Editing a minibinder against a bacterial immunity protein

The target is a bacterial Immunity protein 30 domain-containing protein.

Target sequence: MNAYQRGIVVTNLDVLEGELLKAEKVLDTEYSFEKAEPSYVRCLEIISHAEHKRPQIVALITSLFSSGKLSDEPVAVLMHKLRWPEVRRWAEAELHAMENPKANGRPLEKIIAAFNDDWENKEFYQLFAAK

Starting binder sequence: MSEMKKKIEEVIDELAKTYDSFGEALDKFEEFFRENRLVLTSKREEKYEKLLEERYRQYHGDRGEEREQ

Structure prediction before any mutation:
Amino acid sequence: MNAYQRGIVVTNLDVLEGELLKAEKVLDTEYSFEKAEPSYVRCLEIISHAEHKRPQIVALITSLFSSGKLSDEPVAVLMHKLRWPEVRRWAEAELHAMENPKANGRPLEKIIAAFNDDWENKEFYQLFAAK
Amino acid sequence: MSEMKKKIEEVIDELAKTYDSFGEALDKFEEFFRENRLVLTSKREEKYEKLLEERYRQYHGDRGEEREQ
Repeated sequence: MNAYQRGIVVTNLDVLEGELLKAEKVLDTEYSFEKAEPSYVRCLEIISHAEHKRPQIVALITSLFSSGKLSDEPVAVLMHKLRWPEVRRWAEAELHAMENPKANGRPLEKIIAAFNDDWENKEFYQLFAAK
Repeated sequence: MSEMKKKIEEVIDELAKTYDSFGEALDKFEEFFRENRLVLTSKREEKYEKLLEERYRQYHGDRGEEREQ
């Protein structure tokens, strides 16, 4: 079709990655649920306009997590809203494949926990308020 | 360094000094985060819990550390 999205225009995936990393920076420096939430809102808006790229969005999120650039909380927030079963299955498969899940599995367990309606952290976000 | 990081480290030091058991100091640390609407990623949580334990041992008499040379 065209190379415009690759050439001089920032793609939806590039913008999404930027917002994810912005949220991670806020978590790393401010330790605040609410200060990171604007970035999560923008992520969800981007995703809502790029649903046809869902496999690529999943690959982006899981790659950033696996490479250590993205922690569990941004993934958890997005998945509490989106409930994408392939992300849950990925987290469960990674956890099951770990050599020492007791020692190293907690981040994946936090992602998996976000798929429950009673997710512990939902109370800190306006995204999930007043249901 | 953020102001919140310094505050967390100050809270760690105060809790480690104040309580007679590590379990109680840890409970109060977790309460501090929830009361102040603070979030730790799992990596940060492990880092600070380890720091709390190290400071607890310093204040409560296990100067030789549990891991010897």

All structures and binding changes here come from computer predictions, not from laboratory measurements.

The first edit, p.Tyr48Lys, is predicted to be unfavorable for binding compared with the starting binder, which is the reference until a design improves on it. In the binder's third helix, Tyr48 rests against target Tyr31 and hydrogen bonds to it. With lysine, the binder cannot be placed reliably, suggesting that a flexible, charged chain is a poor substitute for the ring.

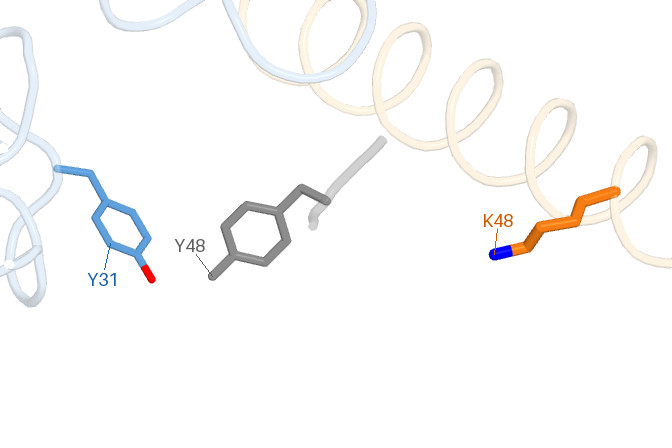
The p.Tyr48Lys design laid onto the reference pose near target Tyr31, with the old side chain gray, the new one orange and the target residue blue. Throughout, dashed lines are the polar contacts of just the one model drawn; the text follows the consensus of the predictions, so the two can differ.

The edit p.Arg37Trp makes predicted binding weaker. Arg37, in the binder loop between the second and third helices, forms a salt bridge with target Glu34, lies against target Phe124 and hydrogen bonds to its backbone. The tryptophan design has no dependable pose, perhaps because a bulky, uncharged ring fits poorly here.

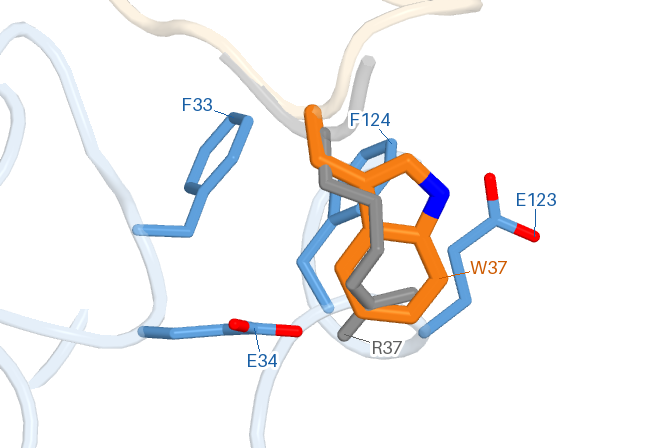
The p.Arg37Trp edit with target Phe33, Glu34, Glu123 and Phe124.

In the model, p.Lys5Tyr likely leaves complex formation unaffected. Lys5, in the binder's first helix, has no consistent target contact. Tyrosine only grazes target Tyr31, and a new contact between binder Met1 and target Glu30 brings no evident benefit. The reference stays.

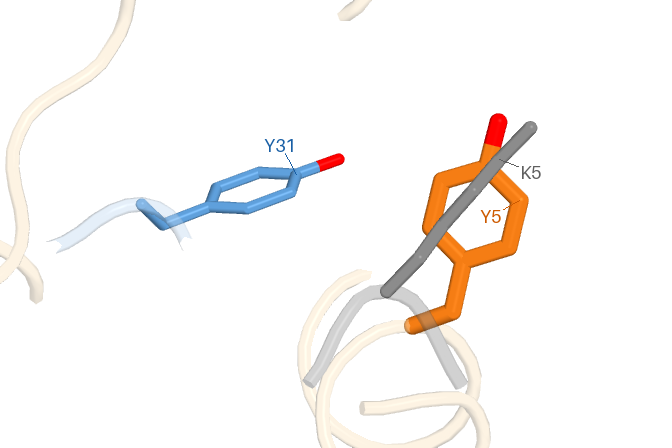
The p.Lys5Tyr edit with target Tyr31.

The model says p.Arg34Lys/p.Val39Trp/p.Leu40Val/p.Tyr48Thr weakens the interface with the target. In the reference, Arg34 of the second helix forms salt bridges with target Glu120 and Glu123. Binder loop residue Val39 pairs its backbone with that of target Tyr31, while binder Leu40 and Tyr48 lean on the same tyrosine. The edited binder has no convincing placement. Tryptophan may be too large for the valine's site, but no single edit can be blamed.

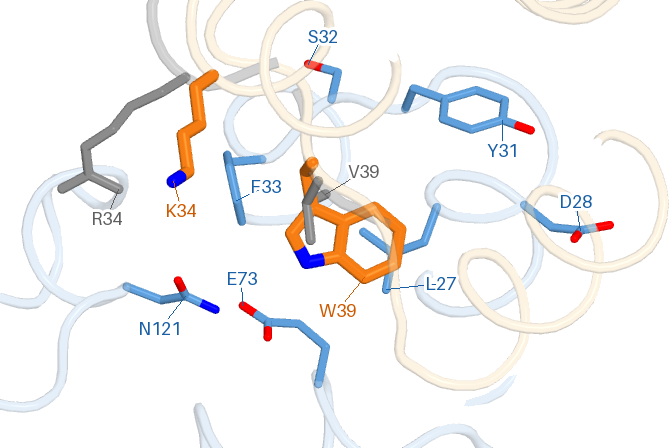
The p.Val39Trp and p.Arg34Lys edits with target residues including Tyr31, Phe33, Glu73 and Asn121.

Next comes p.Arg37Lys. Predicted affinity for the target: maintained. Lysine still lies against target Phe124, though it loses the hydrogen bond to that residue's backbone and the salt bridge to target Glu34. Those bonds therefore seem dispensable, and a slender, positive side chain appears to be enough. The reference keeps arginine.

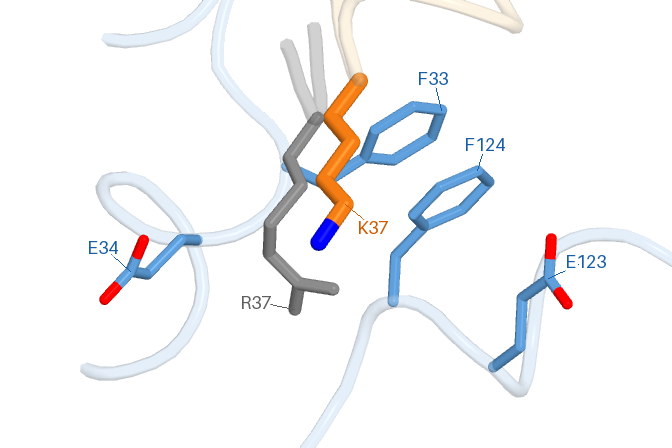
The p.Arg37Lys edit with target Phe33, Glu34, Glu123 and Phe124.

The edit p.Ser21Asn is computed to be favorable for binding, and this design becomes the reference. Neither residue at this binder loop position makes steady contact with the target. Elsewhere, binder Met1 gains contact with target Thr29 and Tyr31, while binder Val39 loses its packing against that tyrosine. These shifts do not clearly explain the gain.

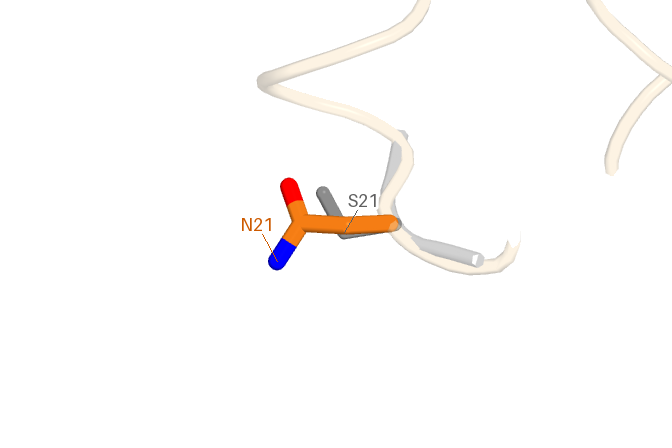
The p.Ser21Asn edit, with the old binder laid onto the new pose and no target residue close enough to draw.

Together, p.Met4Ile/p.Lys5Asp/p.Thr41Asn/p.Glu68Asn make predicted binding stronger, and all four pass into the reference. In the binder's first helix, Ile4 keeps methionine's contact with target Tyr31, and Asp5 adds packing and a hydrogen bond to it. In the binder loop, Thr41 rests against target Glu24, Leu27 and Asp28, whereas Asn41 hydrogen bonds to both acids. Binder position 68 has no steady contact either way.

The new hydrogen bonds may outweigh what is lost, namely the contacts of binder Met1 and a hydrogen bond from binder Arg44 to target Tyr31. The credit, however, belongs to the edits as a group.

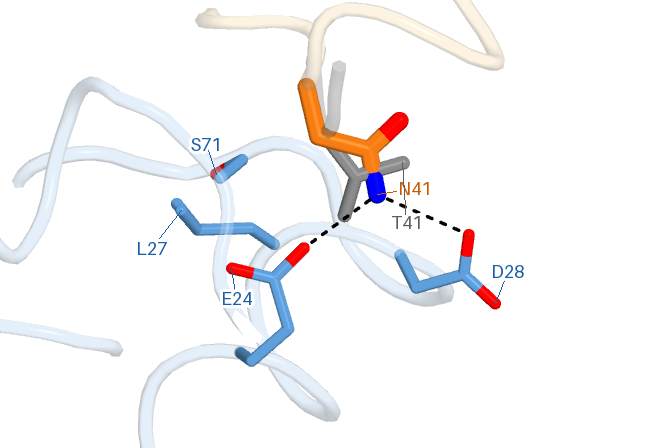
The p.Thr41Asn edit with target Glu24, Leu27, Asp28 and Ser71.

By prediction, p.Asp5Glu/p.Ile12Val/p.Val39Gly/p.Glu45Gln likely disfavors complex formation, and by a wide margin. Binder Glu5 keeps aspartate's contacts, and position 12 has no steady ones. Binder Gly39 still hydrogen bonds through its backbone but lacks valine's packing against target Ser32, Phe33 and Glu73. In the binder's third helix, Gln45 trades salt bridges with target Arg106 and Lys110 for a hydrogen bond to the lysine. Binder Arg34 and Leu38 also lose contacts. Lost packing and lost charge pairing are both plausible causes, and this design cannot separate them.

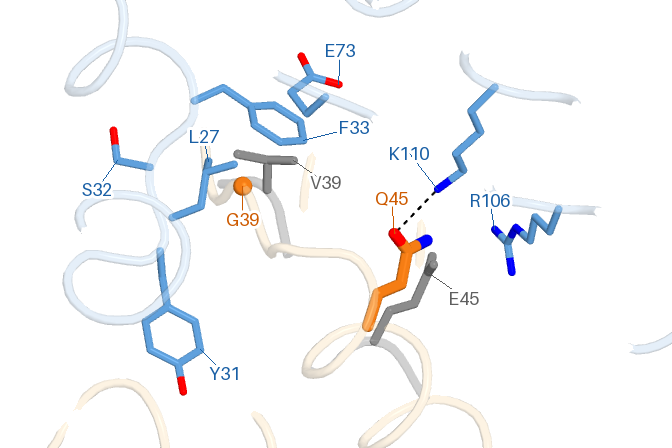
The p.Val39Gly and p.Glu45Gln edits with target residues including Tyr31, Ser32, Phe33, Arg106 and Lys110.

According to the model, p.Ile8Ala/p.Val39Phe/p.Leu40Phe/p.Asn41Arg greatly weakens the interface. In the reference, binder Ile8 and Leu40 touch target Tyr31, Val39 pairs with its backbone, and Asn41 bonds to the nearby target acids. No trustworthy pose remains after the edits. Shrinking the helix residue while enlarging three consecutive loop residues may spoil the fit around the tyrosine.

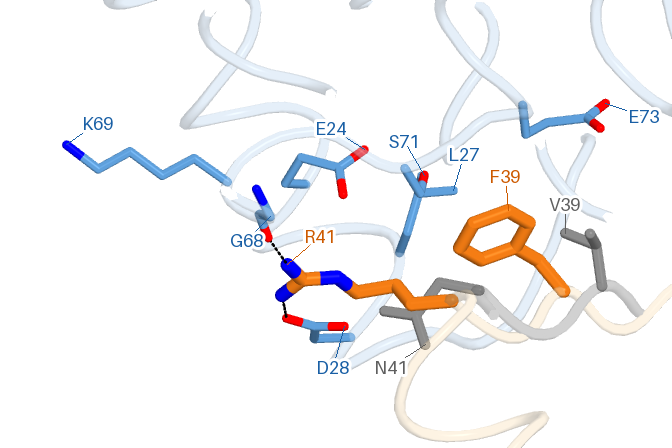
The p.Val39Phe and p.Asn41Arg edits with target residues including Glu24, Leu27, Asp28, Ser71 and Glu73.

The next design carries p.Asp5Ile/p.Arg34His/p.Leu38Tyr/p.Leu40Lys. Predicted affinity for the target: much worsened. Binder Asp5, Leu38 and Leu40 all contact target Tyr31 in the reference, and binder Arg34 engages the patch around target Glu120. Both areas change at once and the binder's placement becomes uncertain, so the individual effects are unknown.

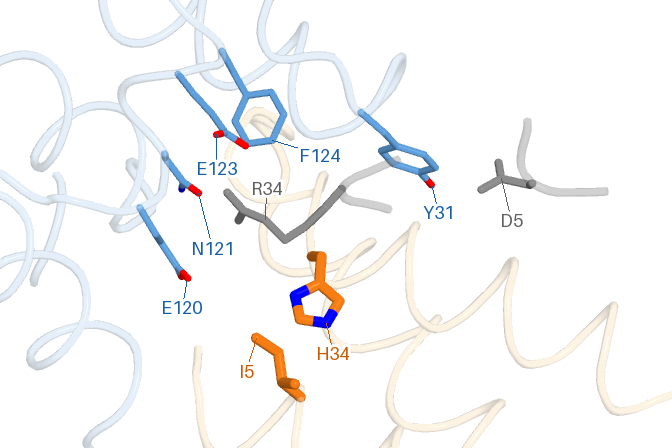
The p.Arg34His and p.Asp5Ile edits laid onto the reference pose, with target Tyr31, Glu120, Asn121, Glu123 and Phe124.

The edit p.Ile4Ala is expected to be unfavorable for binding. Both side chains touch target Tyr31, so no lost contact accounts for the result. Alanine offers less nonpolar surface, however, and probably covers the ring less well.

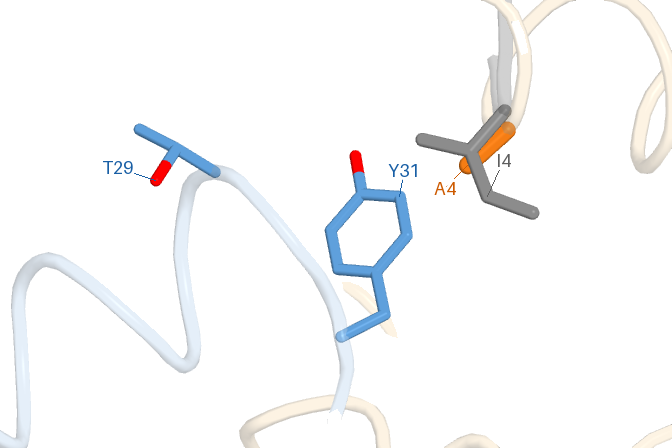
The p.Ile4Ala edit with target Thr29 and Tyr31.

On its own, p.Arg34Asn makes modelled binding far weaker. Binder Arg34 forms salt bridges with target Glu120 and Glu123, hydrogen bonds to target Asn121 and the Glu120 backbone, and lies against target Phe124. With asparagine, no reliable complex emerges. A short, neutral amide presumably lacks the reach and charge to serve all these partners.

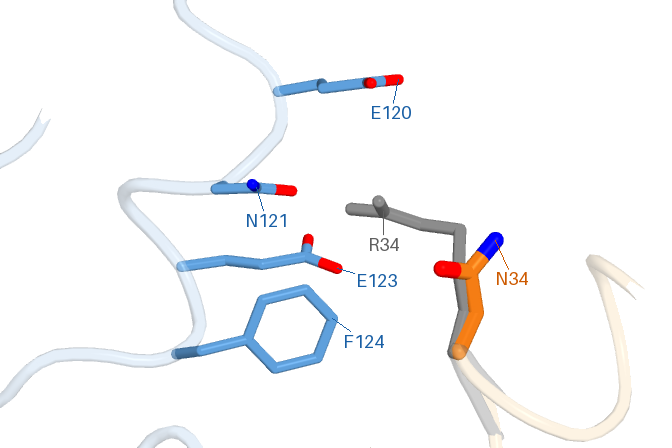
The p.Arg34Asn design laid onto the reference pose, with target Glu120, Asn121, Glu123 and Phe124.

The prediction for p.Arg44Glu is that it likely disfavors complex formation, and strongly. Arg44, in the binder's third helix, forms a salt bridge with target Asp28, hydrogen bonds to its backbone and touches target Tyr31. Glutamate leaves the pose unresolved. Repulsion from target Asp28 is a reasonable explanation.

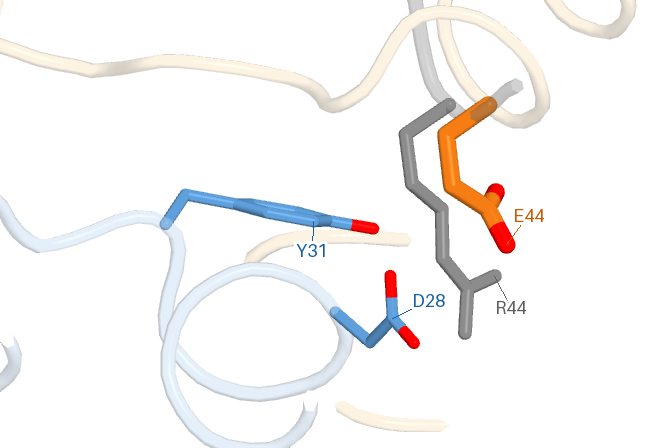
The p.Arg44Glu edit with target Asp28 and Tyr31.

The model says p.Arg44Val strengthens the interface with the target, and valine joins the reference. It gives up the bonds to target Asp28 but keeps contact with target Tyr31. Binder Val39 now packs against target Leu27 and Tyr31, and the backbone of binder Leu40 hydrogen bonds to target Lys110. In exchange, binder Asp5 and Leu40 stop packing against the tyrosine, and binder Asn41 loses its bond to target Glu24.

A compact, nonpolar residue may let the neighboring loop settle better. The result also suggests that glutamate's problem is more than the missing salt bridge, since valine lacks it too.

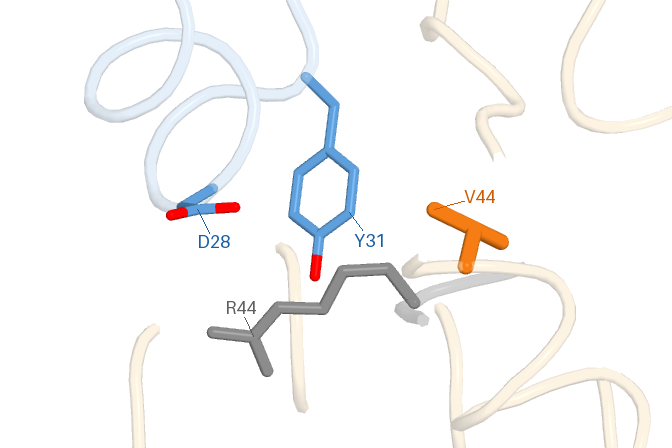
The p.Arg44Val edit with target Asp28 and Tyr31.

Now consider p.Phe33Arg. Predicted affinity for the target: sharply worsened. Phe33 of the binder's second helix only brushes target Tyr31, yet with arginine the binder finds no reliable position. That light contact does not explain so large a loss, although the ring might support the binder's own fold.

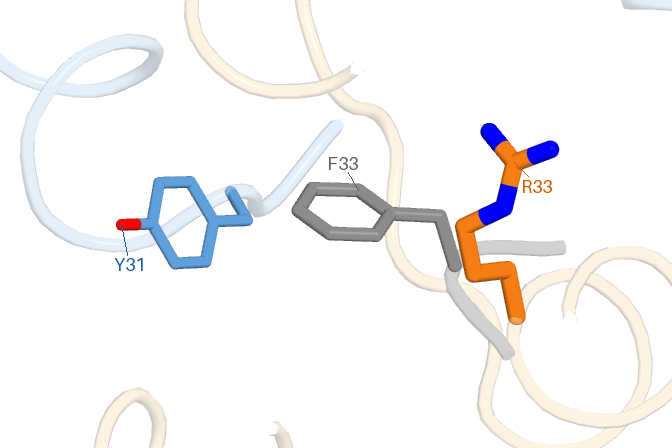
The binder's p.Phe33Arg edit with target Tyr31.

The edit p.Asn41Asp is predicted to be unfavorable for binding. In the current reference, binder Asn41 touches and hydrogen bonds to target Ser71. Aspartate does the same but brings a negative charge close to target Glu24, which probably repels it. Some contacts are gained elsewhere, but the losses include a salt bridge from binder Glu30 to target Arg106 and a hydrogen bond from binder Ser42 to the backbone of target Asp72.

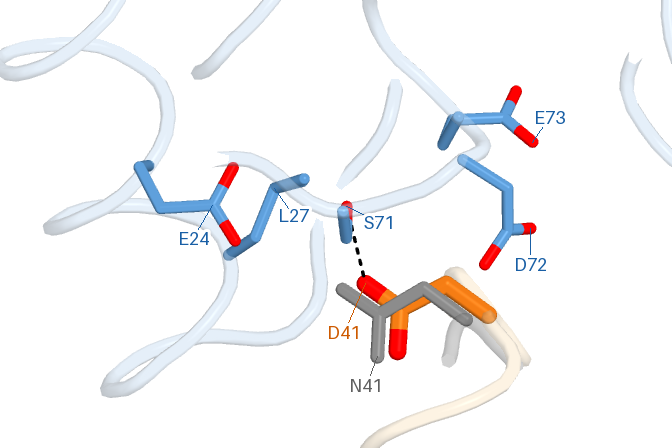
The p.Asn41Asp edit with target Glu24, Leu27, Ser71, Asp72 and Glu73.

The combination p.Ile4Lys/p.Ile12Val/p.Asn41Asp/p.Tyr48Phe makes computed binding weaker. Binder Lys4 and Phe48 preserve contact with target Tyr31, and position 12 still has no steady partner. Binder Asp41 again sits near target Glu24, the same bonds from binder Glu30 and Ser42 disappear, and binder Arg34 loses its salt bridge to target Glu120. The aspartate could account for the decline, given its effect alone, so the other edits remain unjudged.

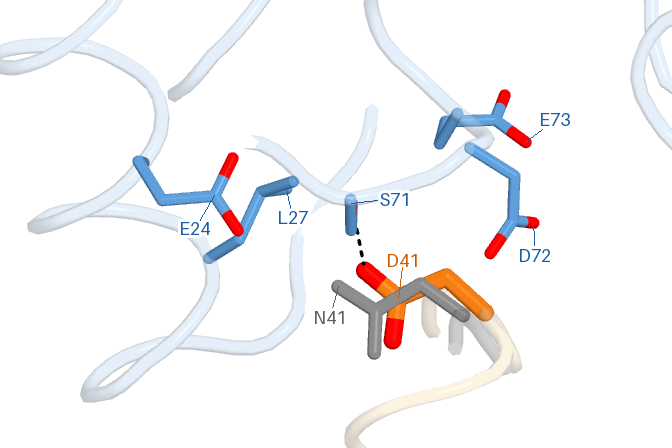
The p.Asn41Asp edit within the combined design, with target Glu24, Leu27, Ser71, Asp72 and Glu73.

The best design overall carries p.Met4Ile/p.Lys5Asp/p.Ser21Asn/p.Thr41Asn/p.Arg44Val/p.Glu68Asn. It is predicted to bind far better than the starting binder, and its interface is modelled with confidence.

Final binder sequence: MSEIDKKIEEVIDELAKTYDNFGEALDKFEEFFRENRLVLNSKVEEKYEKLLEERYRQYHGDRGEERNQ

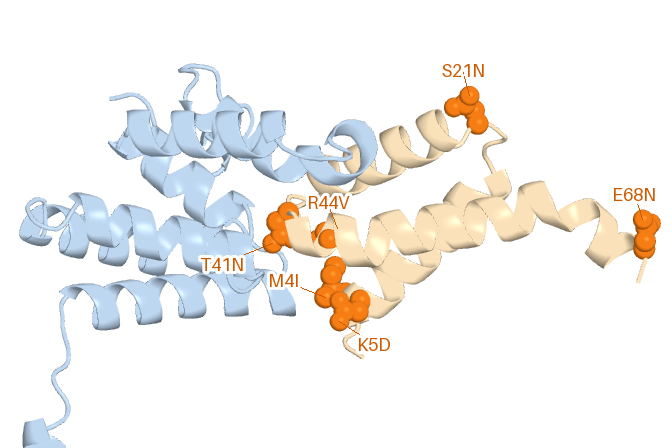
The whole final complex, with the target pale blue, the binder pale orange and the side chains that differ from the start as orange spheres.

The predictions favor a binder that surrounds target Tyr31 with mostly nonpolar side chains: Ile4, Ile8, Leu38, Val39, Val44 and Tyr48, with Asp5 adding a hydrogen bond. Binder Val39 also pairs with the target backbone and fits against target Leu27, Ser32, Phe33 and Glu73. Designs with glycine or an aromatic residue at position 39 fare worse, though always alongside other edits.

Around this center, the predictions favor complementary charges. Binder Arg34 meets target Glu120 and Glu123, binder Lys43 meets target Glu24 and Asp28, and binder Glu30, Glu45 and Glu49 meet target Arg106, with Glu45 also reaching target Lys110. Arginine or lysine at binder position 37 suits target Phe124, while the binder's neutral, polar Asn41 and Ser42 bond to target Ser71 and Asp72. Binder Asn21 is favored too, for no clear structural reason.

The predictions argue against acids at binder positions 41 and 44, near target Glu24 and Asp28. They also disfavor alanine at binder position 4, arginine at 33, asparagine at 34, tryptophan at 37 and lysine at 48.